# Fitting a nanobody to a DUF2283 domain protein

The surface this nanobody covers is a stretch of β-strands with a hydrophobic middle and an acidic rim. It belongs to our target, a DUF2283 domain-containing protein from Alphaproteobacteria. Every structure and binding effect described here comes from computation, not measurement.

Target sequence: MTEFKVSYDQRADVLYVTTESNGPSLATEGDDGIVWRHLTSDGRLVGVTVLDFESYWKHHMTQLTDQLATRFHVPQQLAETALLRQAS

Starting nanobody: QVQLVESGGGLVQPGGSLRLSCAASGIIFSSGFVGWYRQAPGKQRELVARSSSEGSTLYADSVKGRFTISRDNDKSTVYLQMNSLKPEDTAVYYCNIFEVDSGSFGPSSSWGQGTQVTVSS

Co-folded model of the target and the binder:
């Protein structure tokens, strides 16, 4: 059920990862330039924004994929695959 | 709109220290990530240090233990204390802010002019 849509803003070096985009969401600061997004309607986690993806997180990909897998409750391989789609 | 002005750079010997400042205006400073970045000639801009609104910090591996980021929300100012400087720290240093709220996207699109740091003997 969980499929990630990945979008990268090269000018800002920001990676956006979403699972669905119904309605308004709120941002909550996570660790180290990771921003979690939850629907205002029911609090469900629907996305994450990753700052400094090329300059920092590409050198810490295991840490990033672990956080994605943990917070979205998905297998780590699914999180890794989603991030590899951005690289293509 | 957000305006960022960096200062405090200069020429310094290896092993020396500098303190950079970034004055911000046009934003609620206390509600976002702030960060220091640097760009050396021929290289892409890279993250040096970041501070969350709650005070947690992150450092690039190359500067851990030598650089310290801090922020003064009352003055809307971010600092970077740079100790034990090395020639590879030579770059133009920039600050930027990512506002974390329901209406904002990404970091500020306005980068300042930066402040030059040159470390050479």
């Amino acid at each position: 059920m969980t499929e990630f849509k990945v979008s990268y803003d090269q000018r800002a070096d920001v990676l956006y990862v979403t699972t669905e985009s119904n309605g308004p969401s709120l941002a909550t600061e996570g660790d180290d330039g990771i921003v979690w997004r939850h629907l205002t309607s029911d609090g469900r986690l629907v996305g994450v924004t990753v700052l400094d993806f090329e300059s920092y997180w590409k050198h810490h990909m295991t840490q990033l994929t672990d956080q994605l897998a943990t917070r979205f409750h998905v297998p780590q391989q699914l999180a890794e695959t989603a991030l590899l789609r951005q690289a293509s | 709109q957000v305006q960022l002005v960096e200062s405090g750079g200069g020429l310094v010997q290896p092993g020396g220290s500098l303190r950079l400042s970034c004055a911000a205006s046009g934003i609620i400073f206390s509600s976002g990530f702030v960060g220091w970045y640097r760009q050396a000639p021929g290289k892409q801009r890279e993250l040096v240090a970041r501070s969350s609104s709650e005070g947690s910090t992150l450092y690039a591996d190359s500067v851990k233990g030598r650089f310290t980021i801090s922020r003064d929300n009352d003055k809307s100012t971010v600092y970077l204390q740079m100790n034990s400087l090395k020639p590879e720290d030579t770059a133009v240093y920039y600050c930027n802010i990512f506002e974390v709220d329901s209406g904002s996207f990404g970091p500020s699109s306005s980068w300042g002019q930066g402040t030059q740091v040159t470390v050479s003997s």

Both chains are numbered sequentially, without an antibody scheme. At the start, the binder's F33 (CDR1), F98 and V100 (CDR3) cover the target's V35, with the two phenylalanines also reaching L51. Along the rim, the binder's S53 hydrogen-bonds to target E29, while its Y37 and R50 engage target D52.

Mutations are always in the binder. Each mutant is built from, and compared with, the best design so far, called the parent.

## F33N and L58W

Is the F33N/L58W mutant predicted to bind more strongly than the parent, or more weakly? More weakly.

In the parent, F33 lies against the target's E29, G33, V35 and L51, and L58 in CDR2 rests on target D32 and Y56. The mutant cannot be placed reliably on the target, so its contacts cannot tell us which mutation is responsible.

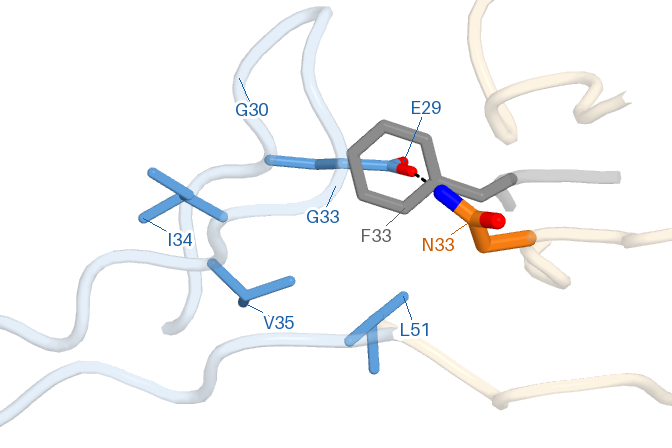
F33N near target E29, G33, V35 and L51, with the old side chain gray, the new one orange and target residues blue. These views use one predicted model apiece and draw its polar contacts as dashes; only those that persist from model to model count as bonds in the text.

## G32S and R50Y

Should G32S with R50Y count as a predicted gain in binding? No, the model shows a large loss.

The binder's G32 only grazes target E29, but R50 in CDR2 forms a salt bridge with target D52 and a hydrogen bond to the backbone of target D32. The mutant has no trustworthy pose. Losing a positive charge beside those aspartates is a plausible cause, though G32S may contribute.

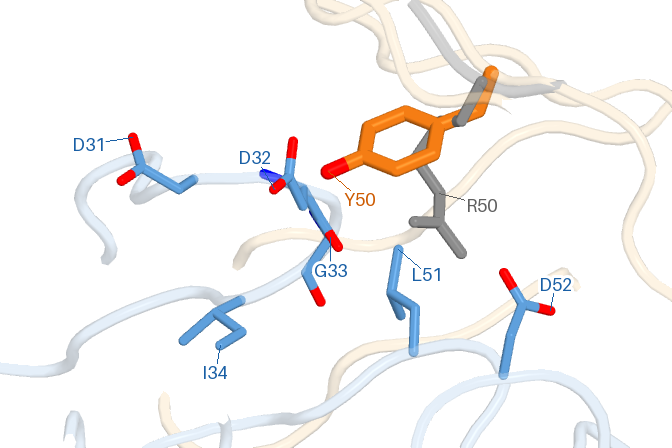
R50Y near target D32, G33 and D52, with the mutant laid onto the parent's pose.

## F105G

What's the likely effect of F105G? Probably no real change in binding.

This CDR3 phenylalanine only brushes target Y16, and glycine makes no lasting contact. Nearby, the binder's P107 settles against Y16 and its D101 forms a salt bridge with target R37. The ring appears dispensable, but the parent stays.

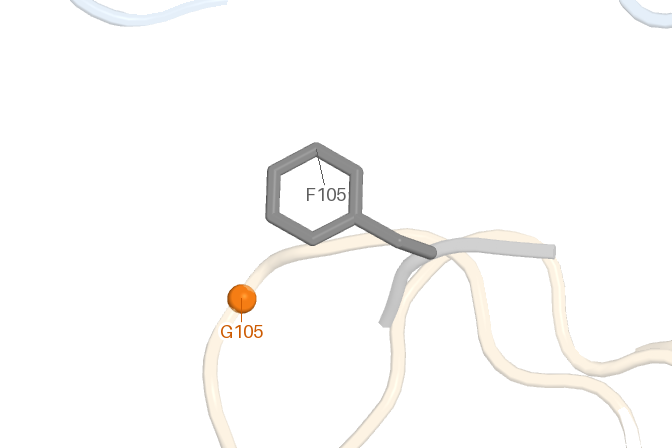
F105G, with the old binder laid onto the new pose and no target residue close enough to draw.

## S102Q and F105G

Does S102Q with F105G make a stronger or a weaker binder in the model? A stronger one.

In CDR3, S102 hardly reaches target L26, whereas the longer glutamine lies against target A27 and hydrogen-bonds to its backbone. G105 again has no stable contact. Since F105G alone is neutral, the gain probably comes from glutamine reaching that strand. Both mutations enter the parent.

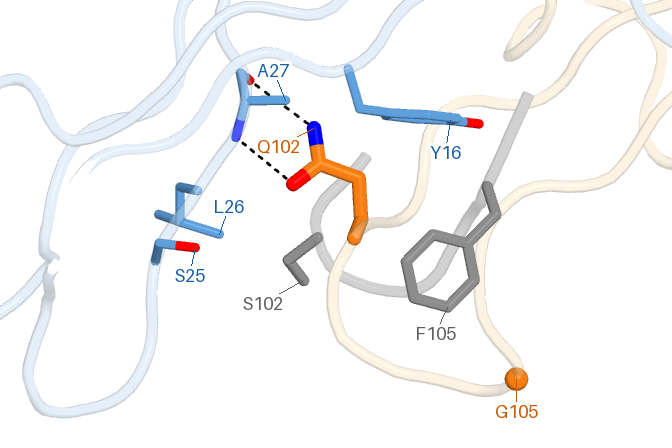
S102Q and F105G with target Y16, S25, L26 and A27.

## L58W

Is L58W expected to gain binding? No, it is predicted to lose a great deal.

Leucine sits against the target's D32 and Y56, and with tryptophan there the model finds no convincing pose. The bulky ring may not fit this edge of the interface. That also makes L58W a suspect in the earlier F33N/L58W result.

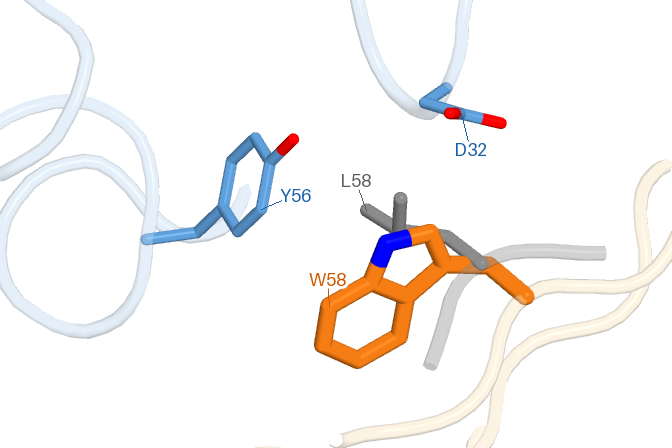
L58W beside target D32 and Y56.

## F33N and P107A

What are F33N and P107A likely to do together? They are predicted to improve binding.

The binder's N33 gives up most of the ring's contacts, but keeps target L51 and hydrogen-bonds to target E29. In CDR3, P107 rested on target Y16, while A107 touches target V14 and hydrogen-bonds to Y16 through its backbone. The binder's Q102 and G103 also gain backbone bonds to target A27 and S25.

Alanine has the backbone NH that proline lacks, which may help the loop lie along the strands, although neither mutation is tested alone. Both are carried forward.

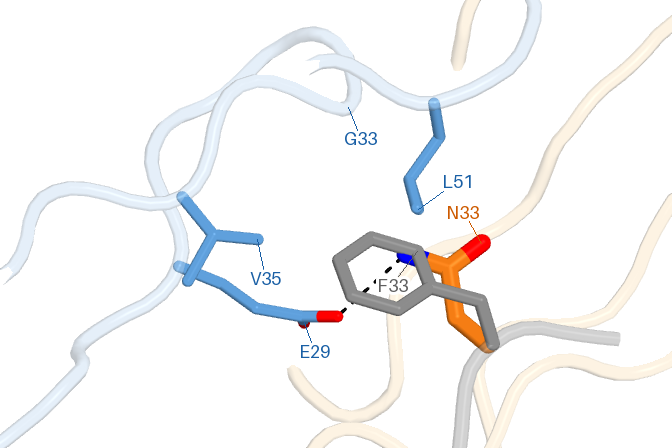
F33N among target E29, G33, V35 and L51.

## S52E and S109D

Which describes the S52E/S109D mutant, a stronger predicted binder or a weaker one? A much weaker one.

Both serines are marginal, with the binder's S52 (CDR2) near target E29 and S109 (CDR3) near target A12. No reliable pose emerges for the mutant. Repulsion between the new negative charges and the acidic target surface is a reasonable guess, but the two effects cannot be separated.

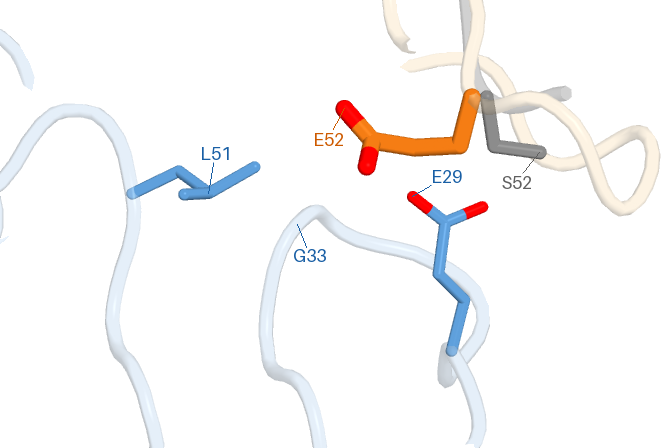
S52E near target E29, G33 and L51, with the mutant laid onto the parent's pose.

## S56T and F98W

Do S56T and F98W add up to a predicted gain? No, to a large loss.

The binder's S56 in CDR2 sits against target D31, while threonine only skims D31 and D32. W98 touches the same target residues as F98, namely A12, V14 and L51. The binder's S53 also loses its backbone bond to target E29. Extra bulk at either site could nudge CDR2 out of place, but these modest shifts do not fully explain the drop.

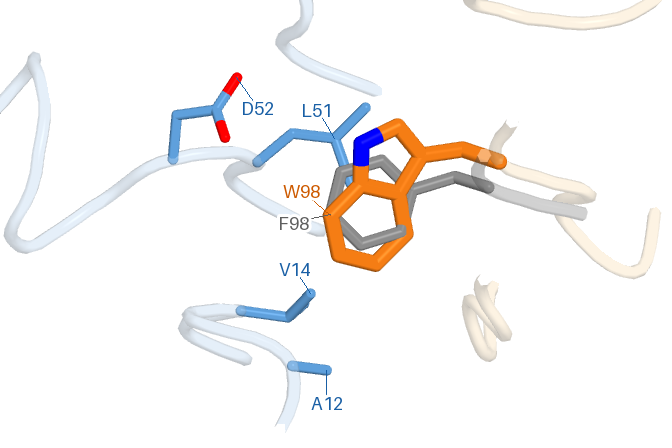
F98W with target A12, V14, L51 and D52.

## D101L and A107R

What should we expect from D101L with A107R? Likely a loss in binding.

D101 in CDR3 has little contact, and leucine there gains a backbone bond to target R37. But R107 gives up alanine's hold on target V14 and Y16, and the backbone bonds from binder Q102 and G103 to target A27 and S25 disappear. Arginine may be too large for this spot, though D101L could share the blame.

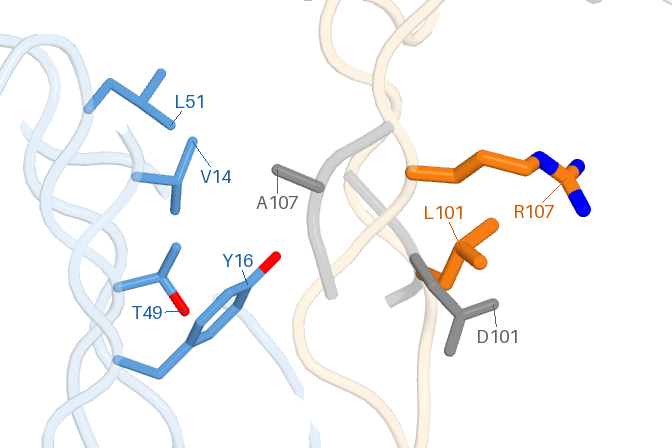
A107R and D101L with target V14, Y16, T49 and L51.

## G106R

Is the G106R mutant modelled as stronger or weaker than the parent? Stronger.

Glycine at this CDR3 position scarcely meets target Y16, whereas arginine lies against it. Its long chain and flat, charged tip suit an aromatic ring, which probably explains the gain. G106R joins the parent.

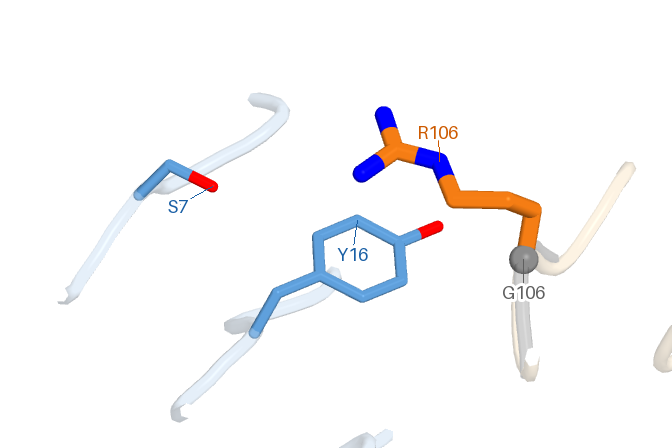
G106R near target S7 and Y16.

## V100I and S104T

Should V100I with S104T be considered a gain-of-binding mutant? Yes, according to the prediction.

I100 covers target V35 as valine did, and T104 keeps serine's backbone bond to target R37. Each adds a methyl group to CDR3, perhaps giving a snugger fit, but the unchanged contacts do not explain the gain or show which matters. Both are kept.

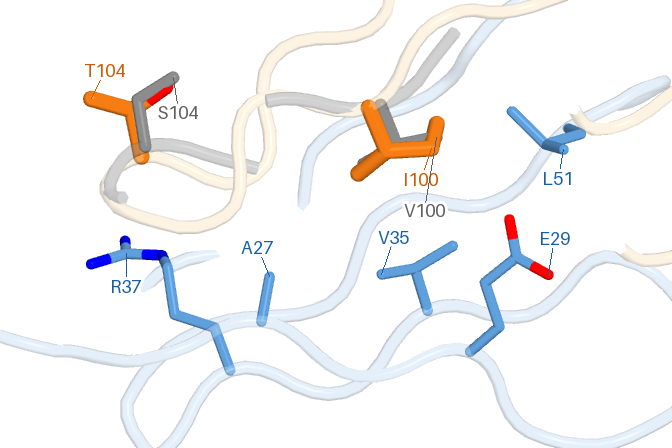
V100I and S104T with target A27, E29, V35, R37 and L51.

## L58W and G103D

What's the likely result of L58W with G103D? Weaker predicted binding.

D103 retains the backbone bond to target S25, and W58 still meets target Y56. The losses are in the binder's framework, where Y37 loses contacts with target D52 and S55, and L47 slips off S55. Given its earlier behaviour, tryptophan is the likelier cause.

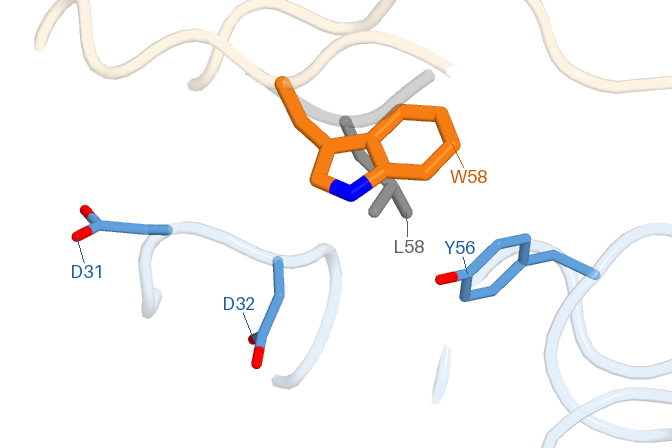
L58W near target D31, D32 and Y56.

## E54R

Does E54R give a stronger or a weaker binder? Neither, as the two are predicted to bind about equally.

E54 in CDR2 makes only glancing contact with target E29. Arginine lies against E29, bonds to its backbone and forms a salt bridge with target D31. The cost of ordering a flexible side chain and stripping its water may cancel those gains. The parent keeps E54.

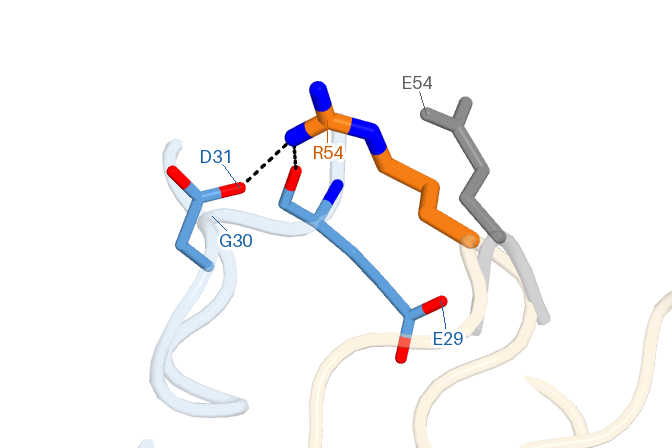
E54R beside target E29, G30 and D31.

## N33F and G103I

Is N33F with G103I a predicted gain? No, it comes out neutral.

In this parent, the binder's N33 touches just target L51. Phenylalanine restores contact with target E29, G33 and V35, while the binder's R50 and S56 loosen against target D52 and D31. I103 keeps the backbone bond to target S25, which needs no particular side chain. The changes may offset each other, and neither is kept.

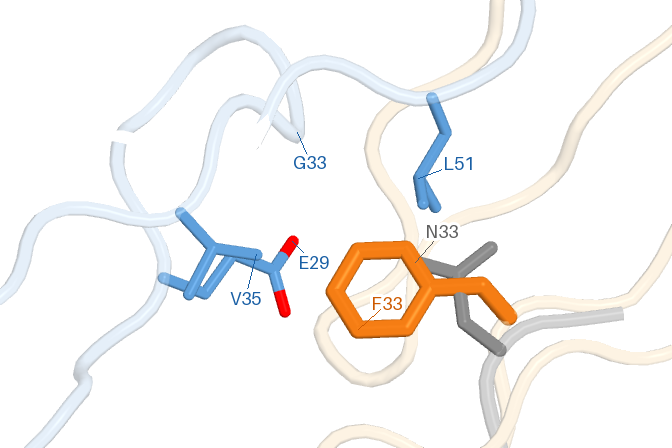
N33F among target E29, G33, V35 and L51.

## F98V and T104G

How are F98V and T104G likely to affect binding? Hardly at all, the model suggests.

V98 keeps target L51 but no longer reaches A12 or V14, and G104 preserves the backbone bond to target R37. CDR2 loses some contacts, while the framework's R45 gains bonds to the backbone of target Q10 and R11, possibly compensating. The parent is unchanged.

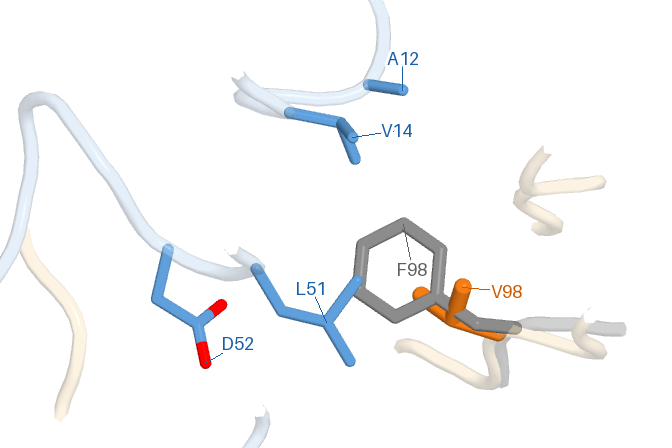
F98V with target A12, V14, L51 and D52.

## L58W on the updated parent

With the rest of the binder now changed, is L58W predicted to be stronger or weaker than the parent? Weaker.

Like leucine, tryptophan contacts target Y56. However, the binder's Y37 loses its hydrogen bond to target S55, and its L47 parts from S55 and Y56. The larger ring seems to hold this target loop away from the framework, which could account for the L58W/G103D loss too.

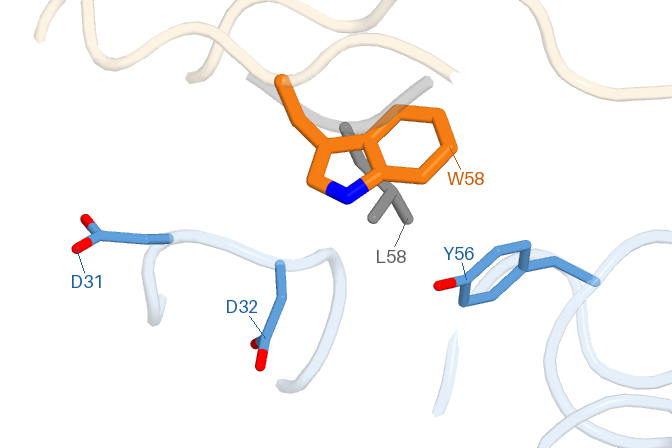
L58W with target D31, D32 and Y56.

## S53T and L58W

Does S53T paired with L58W gain binding in the model? No, it loses binding.

T53 in CDR2 keeps serine's backbone and side-chain bonds to target E29, and W58 stays on target Y56. Again the binder's Y37 and L47 let go of target S55, and its R50 sits less closely against target D52. This resembles L58W alone, so threonine offers no evident rescue. Neither mutation is kept.

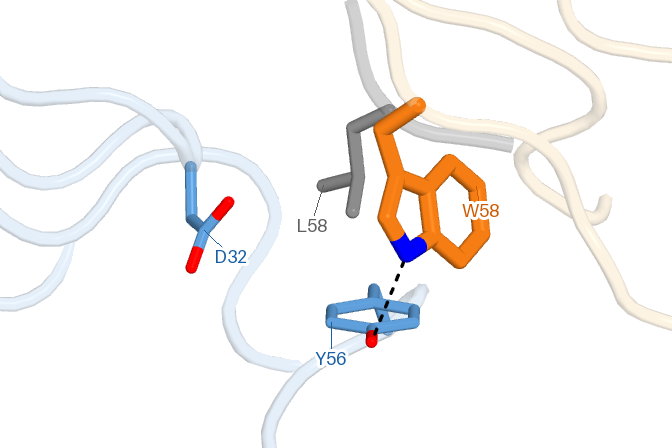
L58W next to target D32 and Y56.

## The best design

The best design carries F33N, V100I, S102Q, S104T, F105G, G106R and P107A. It is predicted to bind far better than the starting nanobody, and its modelled interface is confident.

Its sequence: QVQLVESGGGLVQPGGSLRLSCAASGIIFSSGNVGWYRQAPGKQRELVARSSSEGSTLYADSVKGRFTISRDNDKSTVYLQMNSLKPEDTAVYYCNIFEIDQGTGRASSSWGQGTQVTVSS

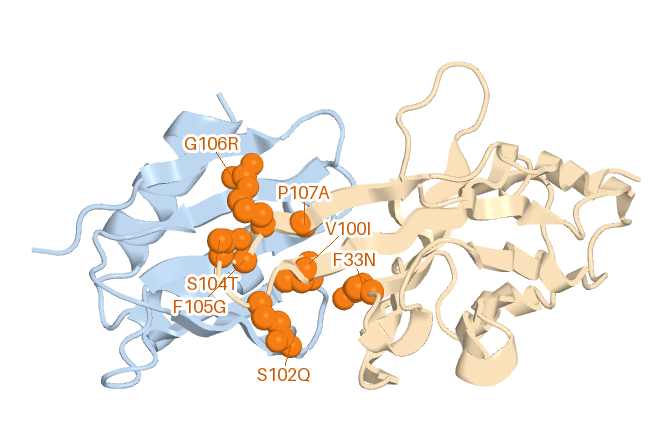
The whole complex, with the target pale blue, the binder pale orange and side chains that differ from the start as orange spheres.

## What this target wants

The predictions favor a CDR3 that lies along the target's strands, with binder residues 102 to 105 and 107 bonding through their backbones to target A27, S25, R37, T49 and Y16. Useful side chains here are a glutamine at 102 and an arginine at 106, against target Y16. A small residue at 107 appears to suit the space by target V14.

Over the hydrophobic middle, the favored design has isoleucine at 100 on target V35 and phenylalanine at 98 on target A12, V14 and L51. Valine at 98 and phenylalanine at 33 are each tolerated alongside another mutation.

At the rim, the models favor keeping binder R50 and Y37 on target D52, a hydroxyl at 53 for target E29, and leucines at 47 and 58 against target Y56.

The clearest thing to avoid is tryptophan at 58, since every mutant carrying it is predicted to bind worse. Replacing R50, adding acids at 52 and 109, enlarging 56 and 98, and putting arginine at 107 also look risky, though that evidence comes only from paired mutations.